The binder, a nanobody, covers a patch on the bacterial methicillin resistance regulatory protein MecI where strands, loops and helices meet. Much of this surface is nonpolar, with polar side chains and exposed backbone groups among the hydrophobic residues. All structures and binding effects described here are computed, not measured.

Target sequence: MSDHQPIKPTETELEILQILWEHGPQTVRFVNEKQNEMKEVGYTTTLKIMQIMAEKNFIAADKTNRSHVYQALLPEEATQKQLLDKFLDTTFRGSAMKLVMQALGNHRTSEEELNQIRNLLDKLEGGQK

Starting binder sequence: EVQLLESGGGLVQPGGSLRLSCAASGFTINNFVMSWVRQAPGKGPEWVSGIITINGKTYYADSVKGRFTISRDNSKNTLYLQMNSLRAEDTAVYYCARSWLFGGGFVVDYRGQGTLVTVSS

A model of the two together, with the target as the first chain:
Amino acid sequence: MSDHQPIKPTETELEILQILWEHGPQTVRFVNEKQNEMKEVGYTTTLKIMQIMAEKNFIAADKTNRSHVYQALLPEEATQKQLLDKFLDTTFRGSAMKLVMQALGNHRTSEEELNQIRNLLDKLEGGQK
Amino acid sequence: EVQLLESGGGLVQPGGSLRLSCAASGFTINNFVMSWVRQAPGKGPEWVSGIITINGKTYYADSVKGRFTISRDNSKNTLYLQMNSLRAEDTAVYYCARSWLFGGGFVVDYRGQGTLVTVSS
Repeated sequence: MSDHQPIKPTETELEILQILWEHGPQTVRFVNEKQNEMKEVGYTTTLKIMQIMAEKNFIAADKTNRSHVYQALLPEEATQKQLLDKFLDTTFRGSAMKLVMQALGNHRTSEEELNQIRNLLDKLEGGQK
Repeated sequence: EVQLLESGGGLVQPGGSLRLSCAASGFTINNFVMSWVRQAPGKGPEWVSGIITINGKTYYADSVKGRFTISRDNSKNTLYLQMNSLRAEDTAVYYCARSWLFGGGFVVDYRGQGTLVTVSS
């Protein structure tokens, strides 16, 4: 793979991918029902978006039955990493430290959580005597 | 505990045929793209073939197109590679691979131990 091409799922396409990553291959109806747990979405809207996603090779359909079943083709971890990297580049100028400091500065962190973070930092440094 | 176990390799004369099998365990192949990758002695890895398991759509490297056939049996959780008209340059260790489509290509996330195919007179 010599060519780095960014993957650009829309917000709605990412919602659908997350459903398929979590539940495995599923019908349009299943996906639409999951979307409706969070917001109102028409069945035909979900169908049209999933057909477009199949054209983009984000998902693939098994069309042997009347109710088509779709499989995610994009890897969850790599897709999420690419989106996070883009967010870091555009919002924090590529600085993961700024993101971490902003999250900790705005979050009410318990003493237990601080100790867990401290322990993680110690493991990363490899520890001294 | 993801495992991929290849079998069916061996010694074959030029022009001969072999069928490779790959038994998958710890996951369902129907949730992934599956592929074969090979590595000839002293060379880097070469993608050979891939299949979108849910619909059976297949893809081949130009070097094997028309001679090799990838297939799967989702009910047996097994991937196959039928290799016909074998040539000396097909000599390699063949790896079964669990894959995805990303960045315009096949991306491997697990591969098996491999099975050796030797094409020689």

Residues are numbered sequentially along each chain, not by an antibody scheme. In the starting design, the binder's first binding loop, CDR1, lies by target Pro25 and Gln71. CDR2 covers the target strands bearing Ala60 and Gln71, and CDR3 follows the target loop from Leu73 to Pro75 into the next helix. Each variant is built on the current lead, initially the starting design, and compared with it.

## Variant 1: F32V+I52E

Binder Phe32 hydrogen-bonds through its backbone to target Gln71, and binder Ile52 rests against target Leu73. If F32V+I52E is made, the current lead is predicted to remain by far the better binder. The variant has no reliable modelled placement. A charge beside a nonpolar leucine is a plausible cause, but the effects of the two changes cannot be separated.

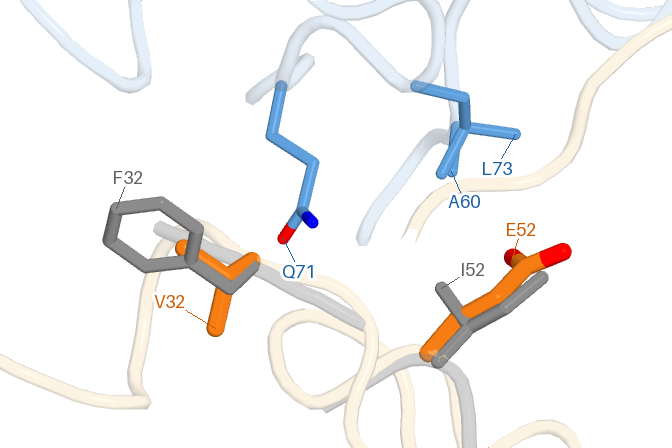
F32V+I52E near target Ala60, Gln71 and Leu73, with old side chains in gray, new ones in orange and target residues in blue. Here and below, any dashes link polar atoms that lie close in one sampled model; a bond that most other predictions lack is treated as absent in the text.

## Variant 2: I54Y

I54Y replaces binder Ile54, which sits among target Pro25, Ala60, Asp62, Val69 and Gln71 and makes a backbone hydrogen bond to Gln71. Predicted affinity is far lower than that of the current lead, and no dependable binding geometry emerges. The rigid tyrosine ring is probably too large for this niche.

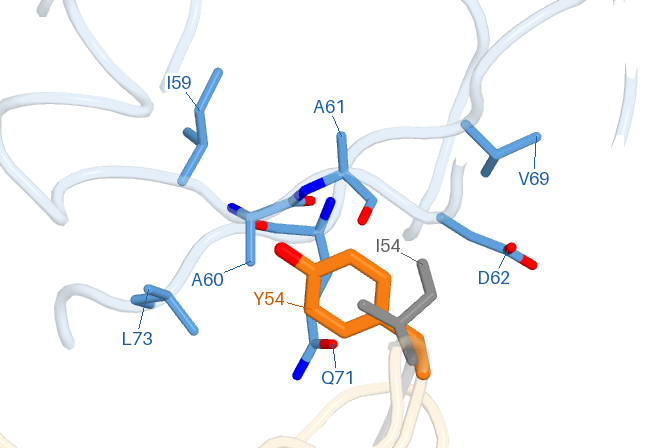
I54Y, laid onto the earlier design's pose, with target Ala60, Asp62, Val69 and Gln71.

## Variant 3: W100Y+F102D

The binder is altered by W100Y+F102D. Its Trp100 covers target Leu73, Leu74 and Pro75, while its Phe102 meets target Ile7, Pro75, Ala78, Thr79 and Gln82. The modelled grip loosens greatly, leaving the binder's position uncertain. A smaller ring and a carboxylate both offer less nonpolar surface, and either could be responsible.

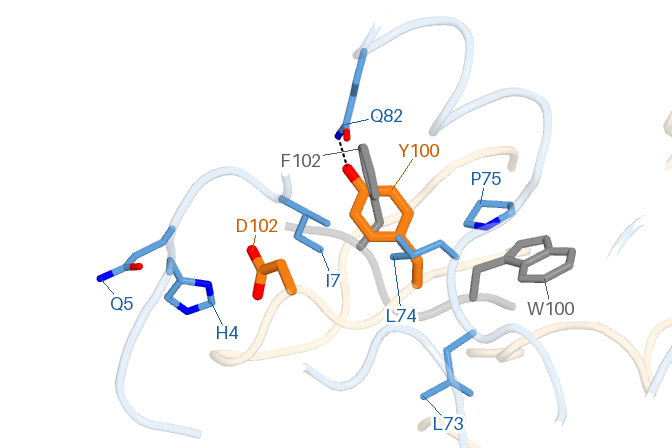
W100Y+F102D with target Ile7, Leu73, Leu74, Pro75 and Gln82.

## Variant 4: I52L

I52L exchanges binder Ile52, which contacts target Leu73, for its isomer. Carrying this change, the binder is predicted to be severely impaired relative to the current lead. No trustworthy complex is available to show why. Since size and hydrophobicity are conserved, the position of the side-chain branch may matter, either for meeting the target or for supporting CDR2.

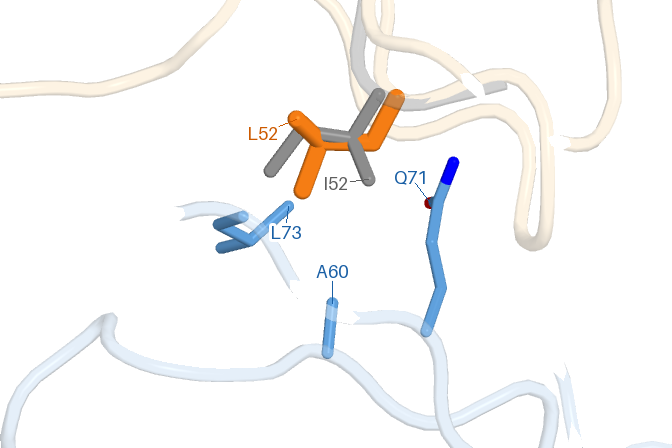
I52L beside target Ala60, Gln71 and Leu73.

## Variant 5: N30T

Binder Asn30 only grazes target Pro25 and Gln71. When N30T is introduced, predicted binding improves, and the variant becomes the current lead. The backbone of binder Thr30 now hydrogen-bonds to target Gln71, although binder Ile54 loses its contact with target Val69. Because the new bond comes from the main chain, threonine may act by favoring a suitable CDR1 conformation.

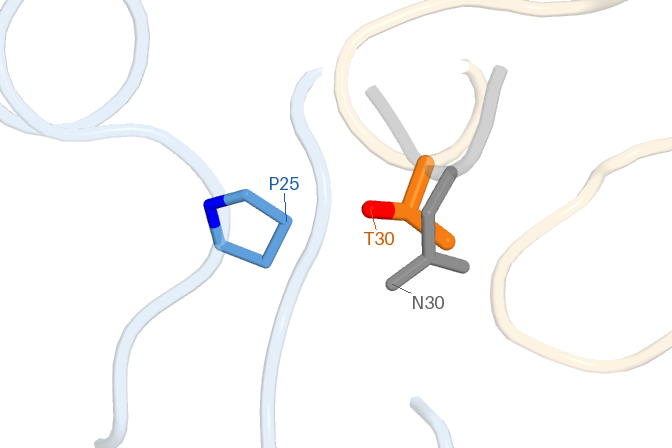
N30T next to target Pro25.

## Variant 6: T28P+L101I

Binder Thr28 has no persistent target contact, whereas binder Leu101 lies against target Leu73 and shares a backbone-to-backbone hydrogen bond with it. If T28P+L101I goes ahead, the current lead is expected to be outperformed, so both changes are carried forward.

Binder Pro28 likewise makes no lasting contact, Ile101 keeps both interactions, and Ile52 gains contact with target Ala60. Proline might stiffen CDR1, and the beta-branched isoleucine might steady an extended CDR3 backbone, but neither can be credited alone.

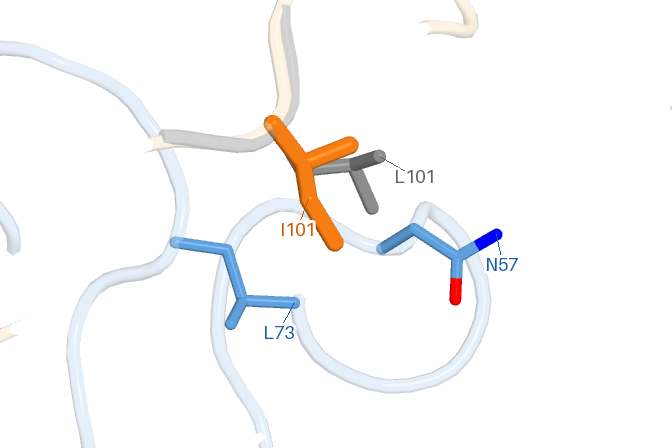
L101I with target Asn57 and Leu73.

## Variant 7: N31T

N31T changes binder Asn31, which in the current lead brushes target Gly24, Pro25 and Gln71. The variant's computed affinity is lower. Thr31 makes the same faint contacts and another with target Ala72, so the contacts do not explain the decline.

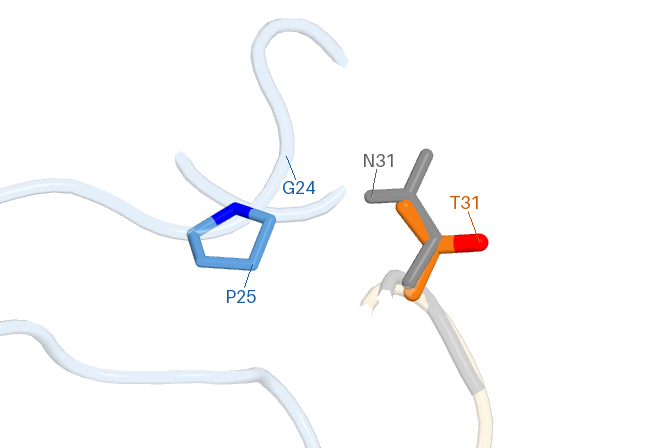
N31T near target Gly24 and Pro25.

## Variant 8: W100Y+I101G

W100Y+I101G alters binder Trp100, now spanning target Trp21 and Ala72 through Pro75, and binder Ile101, the backbone partner of target Leu73. The predicted hold on the target becomes much weaker, with no well-defined complex. Tyrosine may cover too little of the patch, while glycine removes a packing side chain and may make the loop too flexible. Their shares in the loss are unresolved.

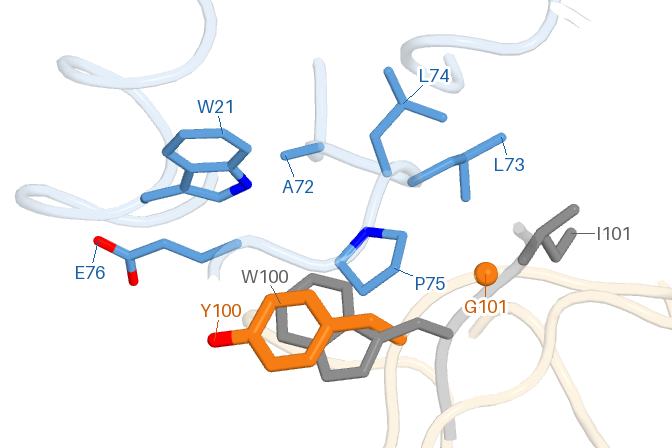
W100Y+I101G with target Trp21, Ala72, Leu73, Leu74 and Pro75.

## Variant 9: I54Q

Binder Ile54 at this stage nestles against target Pro25, Ala60, Asp62 and Gln71. With I54Q, the binder is predicted to bind less well than the current lead.

Gln54 keeps the backbone bond to target Gln71, adds a hydrogen bond to Asp62 and trades contact with Ala60 for Val69. Binder Asn55 also settles against target Asp62. The added bond probably fails to repay the cost of stripping water from an amide and giving up isoleucine's nonpolar fit.

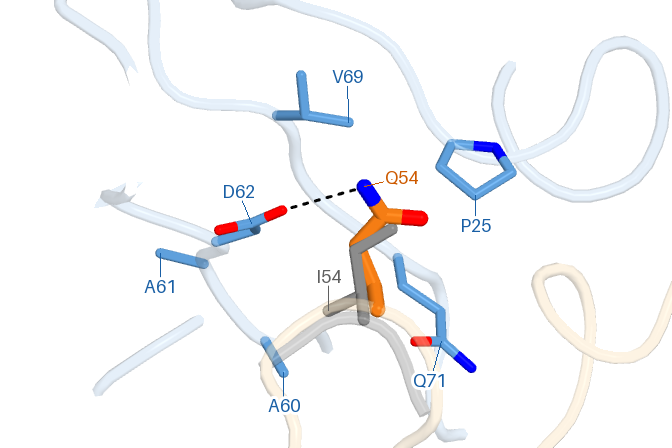
I54Q among target Pro25, Ala60, Asp62, Val69 and Gln71.

## Variant 10: N31S+W100I

Binder Asn31 lightly contacts target Gly24, Pro25 and Gln71, and binder Trp100 lies across target Trp21 and Ala72 through Pro75. When N31S+W100I enters the current lead, modelled binding declines sharply, and the binder cannot be placed with confidence. Loss of the broad indole ring seems the likelier cause, though the serine may contribute.

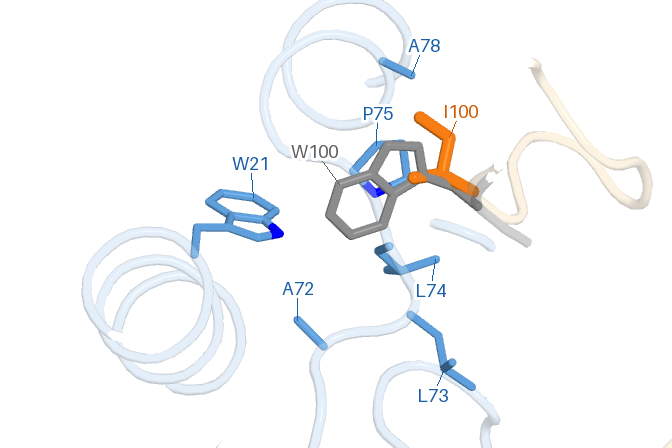
W100I with target Trp21, Ala72, Leu73, Leu74 and Pro75.

## Variant 11: N31W

N31W puts a large aromatic residue in place of binder Asn31, with its glancing contacts to target Gly24, Pro25 and Gln71. If this change is made, the current lead is predicted to be surpassed, and the variant takes its place. Trp31 lies against target Glu22, His23, Gly24 and Pro25. Its flat ring appears to cover the junction of helix and loop, which the shorter asparagine and threonine hardly reach.

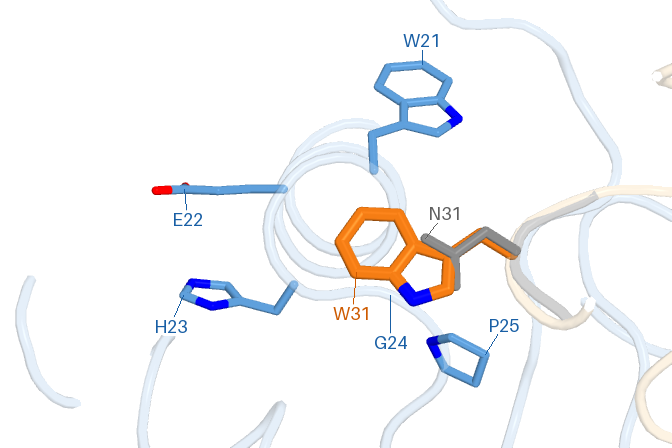
N31W beside target Trp21, Glu22, His23, Gly24 and Pro25.

## Variant 12: N55F

N55F replaces binder Asn55, which in the current lead hydrogen-bonds to the backbone of target Ala61. Expected affinity for the target is far lower, and the bound arrangement is unresolved. A phenyl ring cannot supply that hydrogen bond, and its bulk may also crowd the target strand.

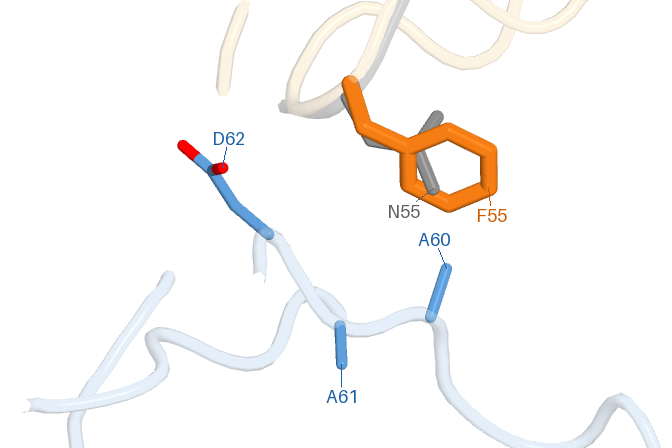
N55F near target Ala60, Ala61 and Asp62.

## Variant 13: W31N+I54L

The binder is altered by W31N+I54L. Its Trp31 covers target Glu22 through Pro25, and its Ile54 contacts target Pro25, Ala60, Asp62 and Gln71. The computed grip loosens.

Asn31 only skims the target, while Leu54 loses target Ala60 and gains Val69 and Tyr70. Binder Thr30 recovers a backbone bond to target Gln71 that the current lead lacks, and binder Asn55 gains packing against target Asp62. Reversing N31W could account for the decline, so the effect of leucine remains unclear.

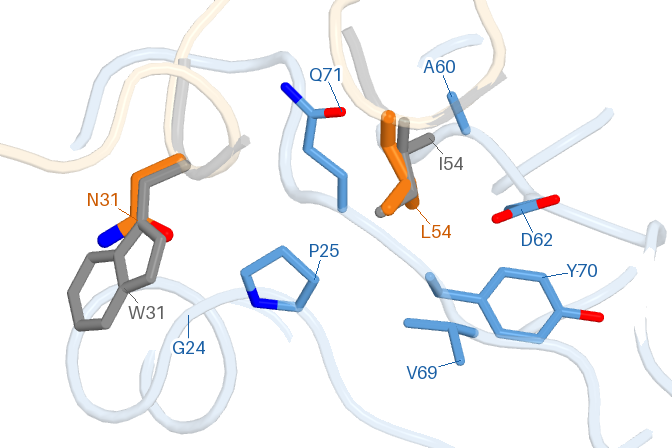
W31N+I54L with target Gly24, Pro25, Ala60, Asp62, Val69, Tyr70 and Gln71.

## Variant 14: F102W

Binder Phe102 sits among target Ile7, Pro75, Ala78, Thr79 and Gln82. Carrying F102W, the binder is about unchanged in predicted binding, and the current lead keeps phenylalanine. Trp102 retains these contacts and adds target Leu74. The site apparently accepts either large aromatic ring, with no clear reward for extra size.

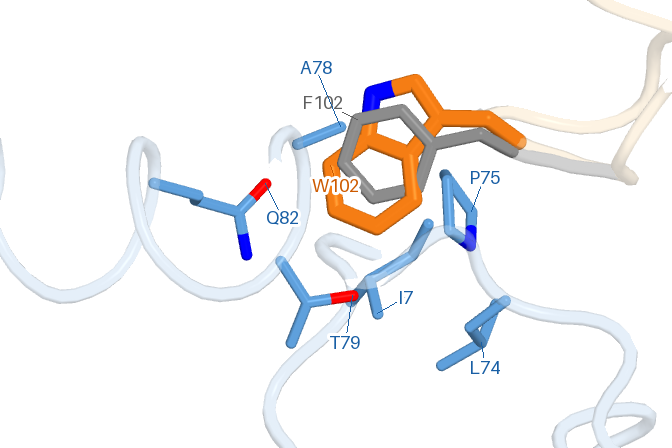
F102W among target Ile7, Leu74, Pro75, Ala78, Thr79 and Gln82.

## Variant 15: F32L+G103E

Binder Phe32 bonds through its backbone to target Gln71, and binder Gly103 just reaches target Ile7. When F32L+G103E is introduced, predicted binding falls steeply, and no credible complex results. The phenyl ring may support the binder's own loops, or glutamate may be too bulky or polar for the glycine site. This pair does not distinguish the two explanations.

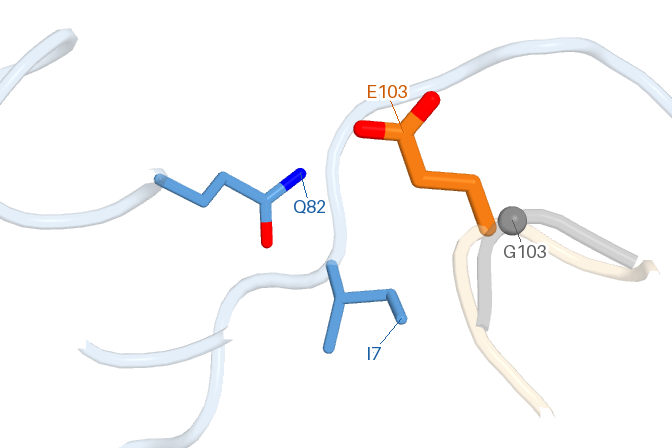
G103E near target Ile7 and Gln82.

## Variant 16: W31Q+F102H

Binder Trp31 lies along target Glu22 through Pro25, and binder Phe102 contacts target Ile7, Pro75, Ala78, Thr79 and Gln82. If W31Q+F102H is made, the current lead is expected to remain much the stronger binder.

Gln31 stays packed only against target Gly24, and His102 only against target Pro75, though it also hydrogen-bonds to Gln82. Binder Thr30 regains its backbone bond to target Gln71, while binder Trp100 loses target Ala72. The added bonds seem unable to offset the combined loss of packing.

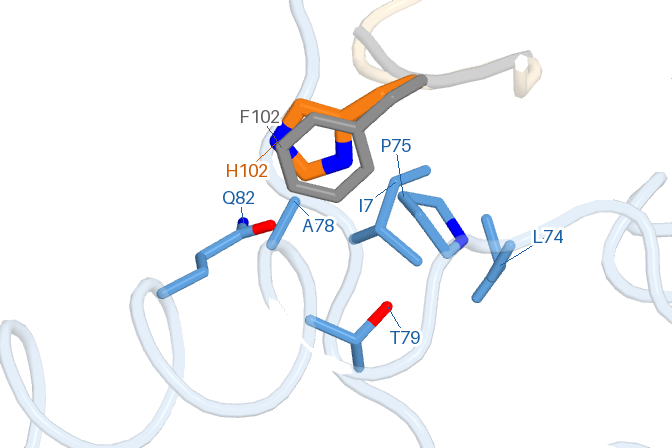
F102H with target Ile7, Pro75, Ala78, Thr79 and Gln82.

## Variant 17: I101W

I101W enlarges binder Ile101, which rests on target Leu73 and pairs with its backbone. Predicted affinity is lower than the current lead's. Trp101 preserves both interactions, so the contacts leave the decline unexplained. The ring may add strain without finding more surface to cover.

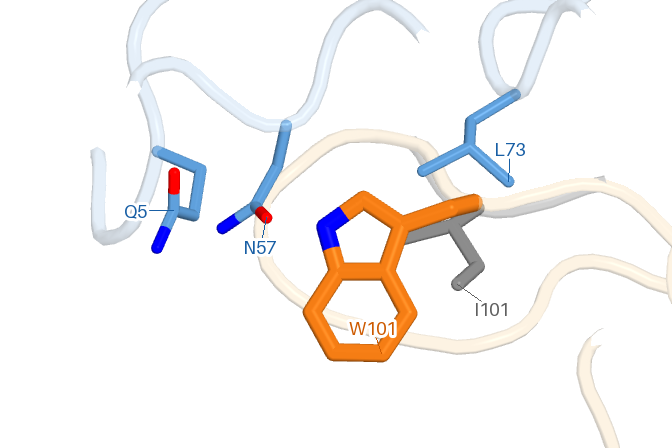
I101W beside target Gln5, Asn57 and Leu73.

## The highest-ranked design

Variant 11, carrying T28P+N30T+N31W+L101I relative to the start, is the best of the series. It is predicted to bind far better than the starting design, and its interface is modelled with confidence.

Final binder sequence: EVQLLESGGGLVQPGGSLRLSCAASGFPITWFVMSWVRQAPGKGPEWVSGIITINGKTYYADSVKGRFTISRDNSKNTLYLQMNSLRAEDTAVYYCARSWIFGGGFVVDYRGQGTLVTVSS

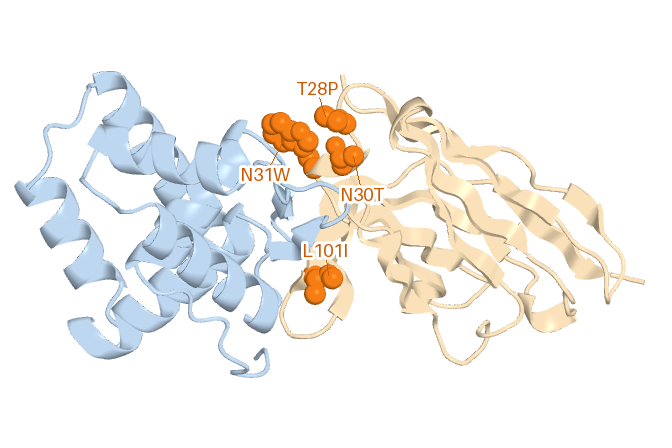
The whole final complex, with the target in pale blue, the binder in pale orange and side chains that differ from the start as orange spheres.

## What this surface favors

The predictions favor broad aromatic side chains at three binder positions: tryptophan at 31 over target Glu22 through Pro25, tryptophan at 100 over target Trp21 and Ala72 through Pro75, and phenylalanine or tryptophan at 102 between target Ile7 and the helix bearing Ala78 and Gln82. The case for Trp100 rests on its contacts and on paired changes only.

Compact, beta-branched residues are favored elsewhere on the binder: isoleucine at 52 and 101 against target Leu73, isoleucine at 54 against target Pro25 and the strands, and threonine at 30. The backbones of binder residues 32 and 54 hydrogen-bond to target Gln71, that of 101 pairs with target Leu73, and binder Asn55 bonds to the backbone of target Ala61.

The predictions argue against aromatic bulk at binder positions 54, 55 and 101, and against even leucine at 52. They also suggest keeping binder Phe32 and Gly103, although neither is changed alone. Trading nonpolar packing for a polar side chain is disfavored at 54 and probably at 102, even when the new residue forms a hydrogen bond.